# Minibinder variants against a DUF1540 protein

The target is a DUF1540 domain-containing protein from Clostridia.

Target sequence: MGNLNCNAASCMHNCDNQCCLNSICVEGSLACQCDETCCSDYEHQKHGSTNMCHIPKDSLTISCQATNCIYNTNKKCDADHVDISGIKAVTENDTVCTTFQARG

Starting binder: SYPKNFPFMGNEEGTMRGYEKLIKGEDVEKELLRILYKYSKKYENNPEFQKAYEEFLREFEKAKTHEEKAEAFLKFVEKARAALQ

Structure prediction before any mutation:
Amino acid sequence: MGNLNCNAASCMHNCDNQCCLNSICVEGSLACQCDETCCSDYEHQKHGSTNMCHIPKDSLTISCQATNCIYNTNKKCDADHVDISGIKAVTENDTVCTTFQARG
Amino acid sequence: SYPKNFPFMGNEEGTMRGYEKLIKGEDVEKELLRILYKYSKKYENNPEFQKAYEEFLREFEKAKTHEEKAEAFLKFVEKARAALQ
């Protein structure tokens, strides 16, 4: 499990720059740089949604399809800290794993 | 020789990885289209890049074989590199 920070405040799973999910998946099987990744569990928060029971987490399981990342081991992330960027996100395509680092 | 950190698809290696997966018929089309969409937004003020991207979308949608899809991708990369020089 790893520490996660996510600034995609528009995601319905985002609470105070943390994620309320027990696990996420980072996409990027073709990625050679971080801009080519995304969080596939991003969901845009609908207007008028009421808060369901959400417990924000600073640590969760991170699956990752980006096998070119130095932190990827068997499609799981072993980085101690992961940052997901998506300040202006309206879809998952607007999110990025900024911790991604290509193998040399 | 090409710079190792060329910004599109990372470098020649990244481009060839995408090409090889497409020609083998691996299920990477959605991810490839996502990546190219991200670049279209990054270079939205570059008309030559936008022209190449639009041509790619049309050719990719019309492609009937893995080889045709892979060639459309490679052709786009070459045109996009020229647009970014």

All structures and outcomes here are computed rather than measured, so read every effect on binding as a prediction.

## 1. E31H

Following E31H, the complex is predicted to be less stable. Binder Glu31, on helix 2, hydrogen bonds to the backbone of target Gly28, Ser29 and Leu30, while the histidine variant cannot be placed reliably. A carboxylate probably suits this loop's backbone amides better than an imidazole does. The starting binder remains the working design.

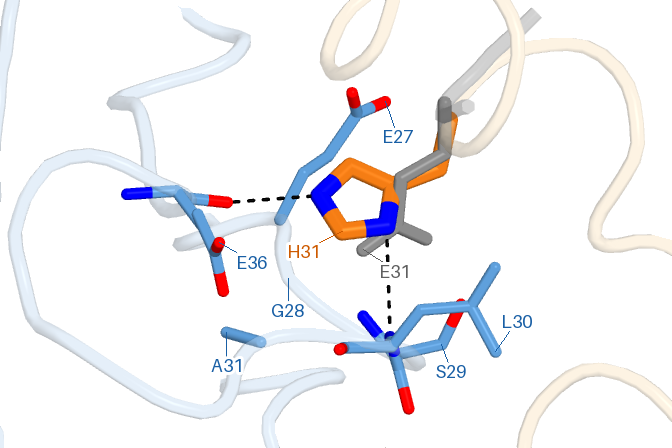
E31H, with the old side chain in gray, the new one in orange, and target Glu27 through Ala31 and Glu36 in blue. These views use one predicted model apiece and draw its polar contacts as dashes; a bond that most other predictions lack is treated as absent in the text.

## 2. R34N

R34N leaves the modeled complex about as stable as before and is not kept. On helix 2, binder Arg34 forms a salt bridge with target Glu92, touches Cys38 and hydrogen bonds to Asn93. Asparagine retains only the Asn93 interactions, which suggests that the salt bridge is dispensable, though a new bond from binder Lys38 to the target backbone may compensate.

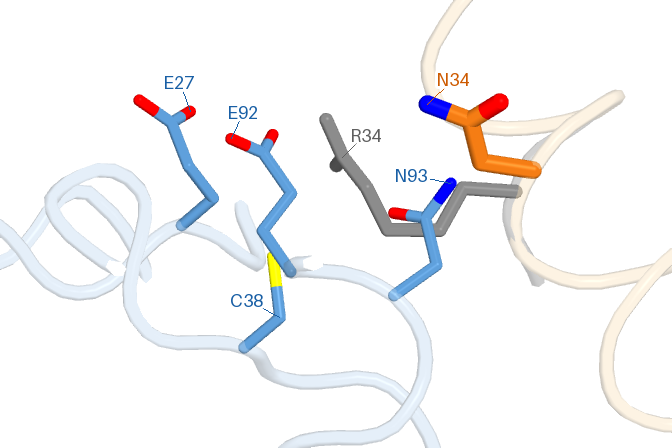
R34N beside target Glu27, Cys38, Glu92 and Asn93.

## 3. E31K

For E31K, the predicted call is worse. Binder Glu31 sits near target Glu27, so reversing its charge looks attractive, yet no dependable binding geometry emerges. The backbone hydrogen bonds likely outweigh the repulsion, and glutamate stays.

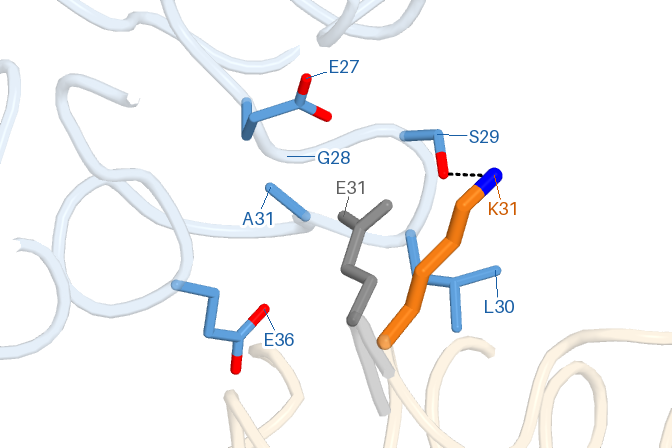
E31K with target Glu27 through Ala31 and Glu36.

## 4. R17I

With R17I, predicted affinity is maintained. Binder Arg17, on helix 1, only grazes the target around Ser29 to Cys32, and isoleucine makes no lasting contact. The binder shifts and its Met9 loses a backbone hydrogen bond to target Glu36, apparently at little cost. The mutation is not carried forward.

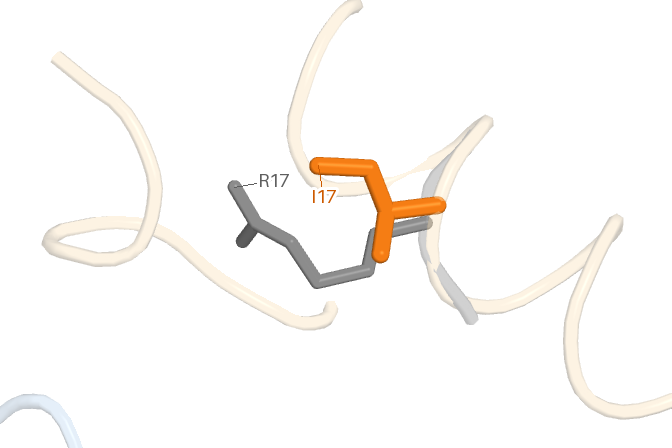
R17I, with the old binder laid onto the new pose and no target residue near enough to draw.

## 5. P7L and E31D

Against the target, P7L with E31D is expected to make an essentially unchanged binder. Leu7, in a binder loop, just brushes target Glu36. Binder Asp31 packs less extensively than glutamate but preserves the hydrogen bonds to target Gly28, Ser29 and Leu30, consistent with the carboxylate being what matters. Neither mutation is kept.

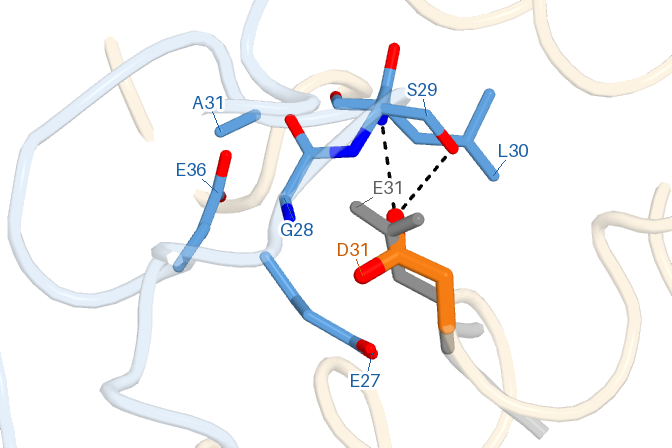
E31D with target Glu27 through Ala31 and Glu36.

## 6. M9F

Following M9F, the modeled complex is about equally stable. At this binder loop position, both residues rest against target Leu30 and bond to target Glu36 through their own backbone. Either hydrophobic side chain seems adequate, and Met9 stays.

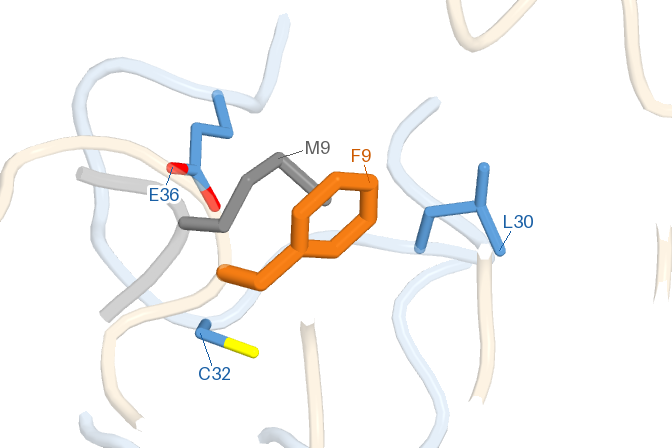
M9F near target Leu30, Cys32 and Glu36.

## 7. R34Y

R34Y is predicted to destabilize the complex and is dropped. Binder Arg34 reaches target Cys38, Glu92 and Asn93, whereas the tyrosine variant has no trustworthy placement. Since asparagine is tolerated, the rigid, bulky ring is a likelier problem than the missing charge.

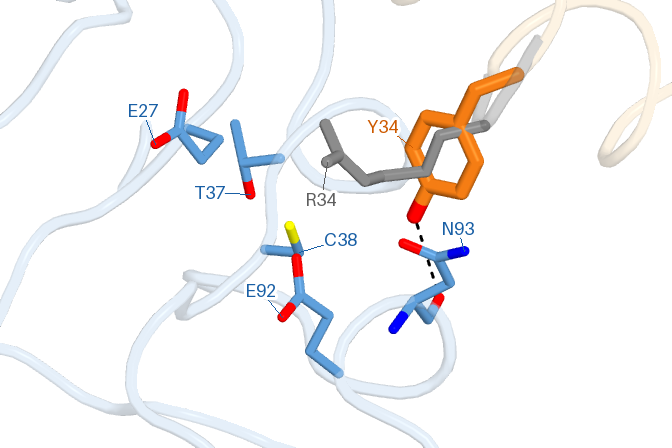
R34Y among target Glu27, Thr37, Cys38, Glu92 and Asn93.

## 8. P7G

For P7G, the computed call is better, and it joins the working design. Binder Pro7 has no persistent contact, and glycine only skims target Cys32, Gln33 and Glu36. The larger change is next door, where binder Phe8 now lies against target Cys32 and takes over from Met9 the backbone bond to target Glu36. Binder Lys38 also gains a bond to the backbone of target Asn93. Glycine's conformational freedom plausibly lets the loop settle more favorably.

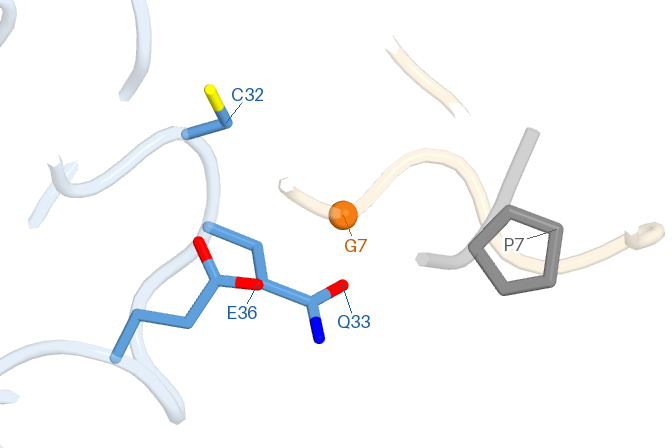
P7G beside target Cys32, Gln33 and Glu36.

## 9. Y37E

With Y37E, predicted affinity improves, and the mutation is kept. In the working design, Tyr37 on helix 2 has no stable contact, and glutamate only lightly meets target Asn93. Binder Arg34 gains a backbone hydrogen bond to that same residue, so the benefit may be indirect.

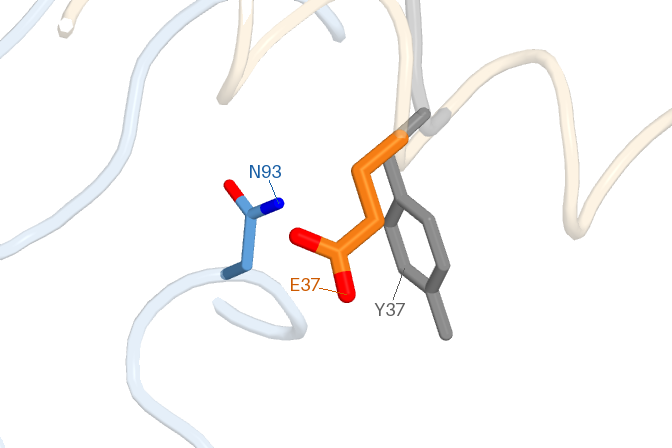
Y37E next to target Asn93.

## 10. G7L and Y39I

Against the target, G7L with Y39I makes for a worse predicted binder, and both are discarded. Binder Tyr39, on helix 2, hydrogen bonds to target Gln33 and Glu36, which an isoleucine side chain cannot do. Neither new residue holds a contact, and binder Phe8 leaves target Cys32. Either mutation could be responsible.

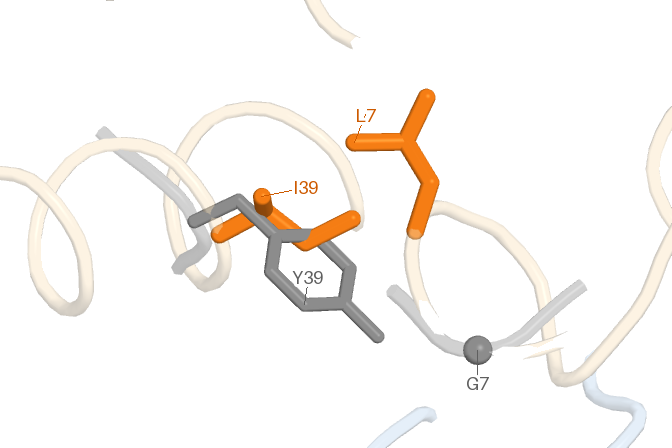
G7L and Y39I, with the old binder laid onto the new pose and no target residue near enough to draw.

## 11. E31F

Following E31F, the complex is computed to be less stable, so glutamate stays. Binder Phe31 lies against target Gly28, Leu30, Ala31 and Glu36 but gives up the bonds to the Gly28 and Ser29 backbone. Binder Arg34 and Lys38 lose hydrogen bonds too. Broader packing apparently cannot replace these polar interactions.

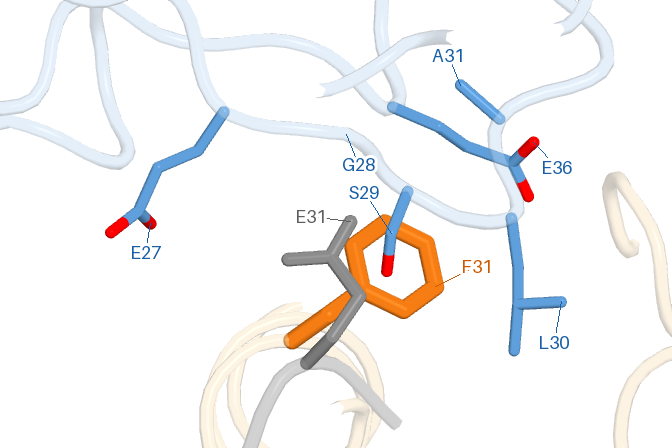
E31F with target Glu27 through Ala31 and Glu36.

## 12. R34E and I35V

R34E with I35V strongly destabilizes the modeled complex, and neither is kept. On helix 2, binder Arg34 hydrogen bonds to target Asn93 and the Glu36 backbone, while binder Ile35 covers target Leu30 and Glu36. The variant cannot be docked with confidence. A new negative charge near target Glu27 and Glu92 could hurt, as could valine's shorter reach, but the effects are not separated.

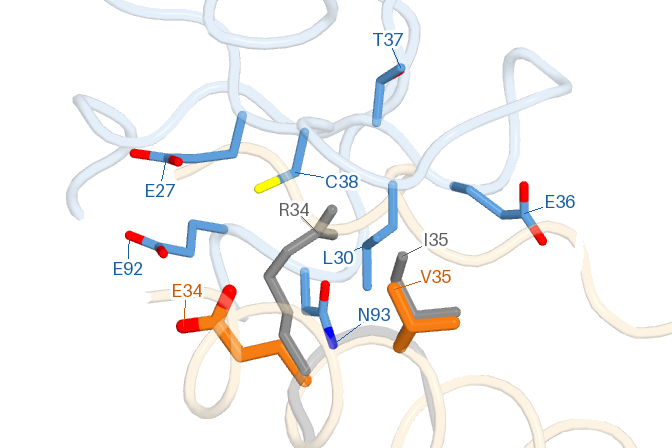
R34E and I35V laid onto the earlier design's pose, with target residues including Glu27, Leu30, Glu36, Glu92 and Asn93.

## 13. P3A and G18V

For P3A with G18V, the predicted call is better, and both enter the working design. On helix 1, binder Gly18 hardly reaches target Leu30, whereas valine sits against it. Binder Ala3, in a loop, makes a faint contact with target Gln33 that proline lacks. Target Leu30 also trades binder Leu32 for Val28, and binder Phe8 gains contact with target Glu36. Better burial of the target leucine is a reasonable explanation, although neither mutation is tested alone.

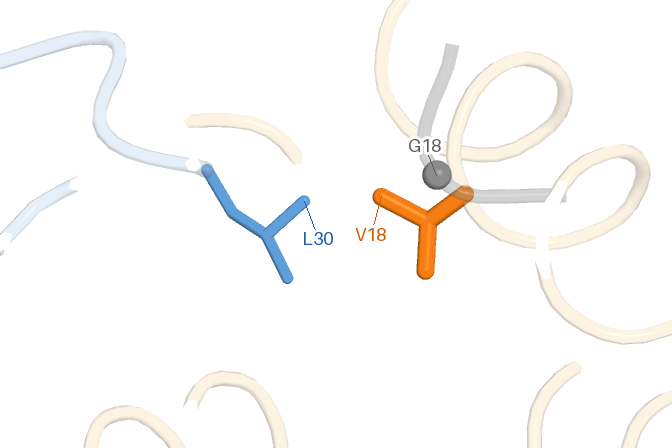
G18V beside target Leu30.

## 14. V28I and I35H

With V28I and I35H, predicted affinity worsens sharply, and the pair is dropped. Binder Ile28, in a loop, still meets target Leu30, and binder His35 still meets target Leu30 and Glu36. The losses lie further along helix 2, where Lys38 stops bonding to the backbone of target Thr37 and Thr95, and binder Tyr39 releases target Gln33. Histidine may disturb how the helix sits, but V28I could contribute.

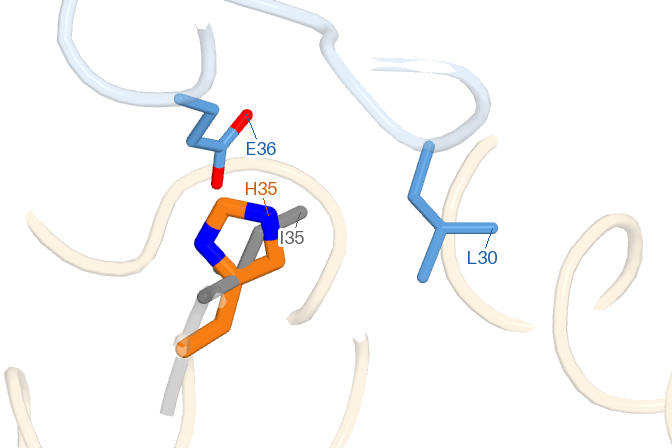
I35H with target Leu30 and Glu36.

## 15. K4E

Against the target, K4E is expected to make a much unchanged binder. Both lysine and glutamate at this binder loop position only graze target Gln33, so charge seems to matter little here. Lys4 stays.

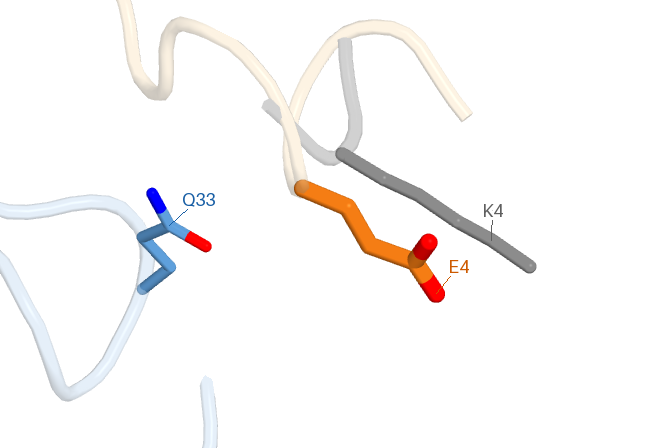
K4E near target Gln33.

## 16. E31K

Following E31K on the current working design, the complex is again predicted to be less stable. This time binder Lys31 can be placed, touching target Glu27 and Leu30 and hydrogen bonding to Ser29, while binder Arg34 gains a salt bridge to target Glu27. Those gains apparently fail to repay the lost bonds to the target's Gly28 and Ser29 backbone, and glutamate is retained.

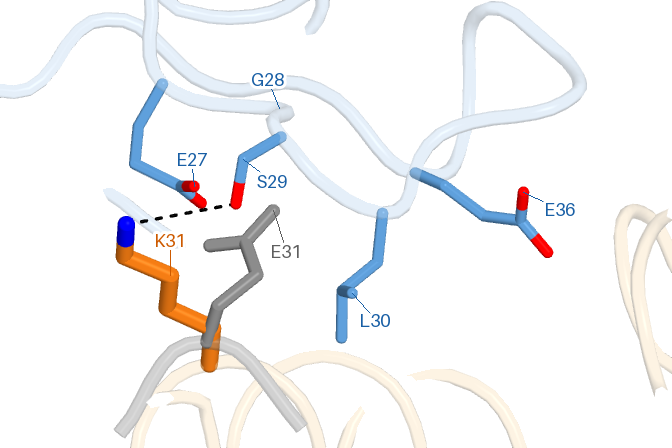
E31K with target Glu27 through Leu30 and Glu36.

## 17. K38S

K38S destabilizes the modeled complex and is not adopted. From helix 2, binder Lys38 bonds to the backbone of target Asp35, Thr37 and Thr95 and lies along Asn93. Serine keeps only a glancing contact with that asparagine and is probably too short to bridge these target loops.

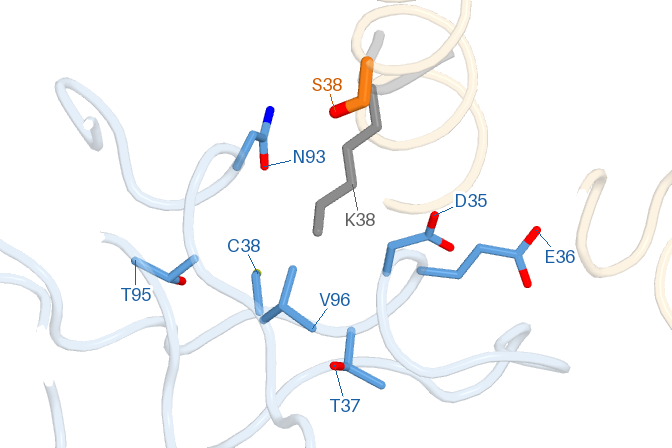
K38S with target Asp35 through Cys38, Asn93, Thr95 and Val96.

## What this target wants from a binder

The best design is that of trial 13, which carries P3A, P7G, G18V and Y37E. Its predicted binding is far better than the starting binder's, and its interface is modeled with confidence.

Final binder: SYAKNFGFMGNEEGTMRVYEKLIKGEDVEKELLRILEKYSKKYENNPEFQKAYEEFLREFEKAKTHEEKAEAFLKFVEKARAALQ

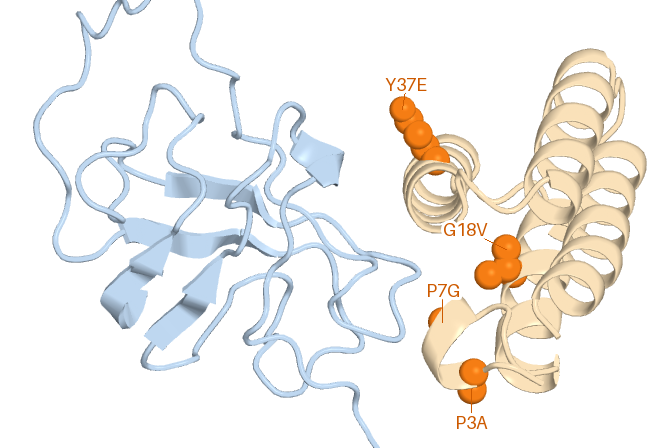
The final complex, with the target in pale blue, the binder in pale orange and side chains that differ from the start as orange spheres.

The predictions favor a helix 2 that hydrogen bonds to the backbone of the target's loops, using a carboxylate at binder position 31 and a long, positive lysine at 38. Binder position 34 accepts arginine or asparagine, both of which bond to target Asn93. Binder Ile35 and Tyr39 look worth preserving, though they are only changed alongside other residues. The final model also has a salt bridge from binder Lys41 to target Asp94, which no trial tests.

Around target Leu30, the models favor nonpolar packing, supplied by binder Phe8, Val18, Val28, Ile35 and presumably the aliphatic part of Lys21. They also prefer a flexible glycine at binder position 7 and glutamate over tyrosine at 37.

On the binder, the predictions argue against histidine, lysine or phenylalanine at 31, tyrosine at 34 and serine at 38, as well as the pairs G7L with Y39I, R34E with I35V, and V28I with I35H. In particular, they disfavor giving up hydrogen bonds to the target's backbone for extra packing or a seemingly better charge match.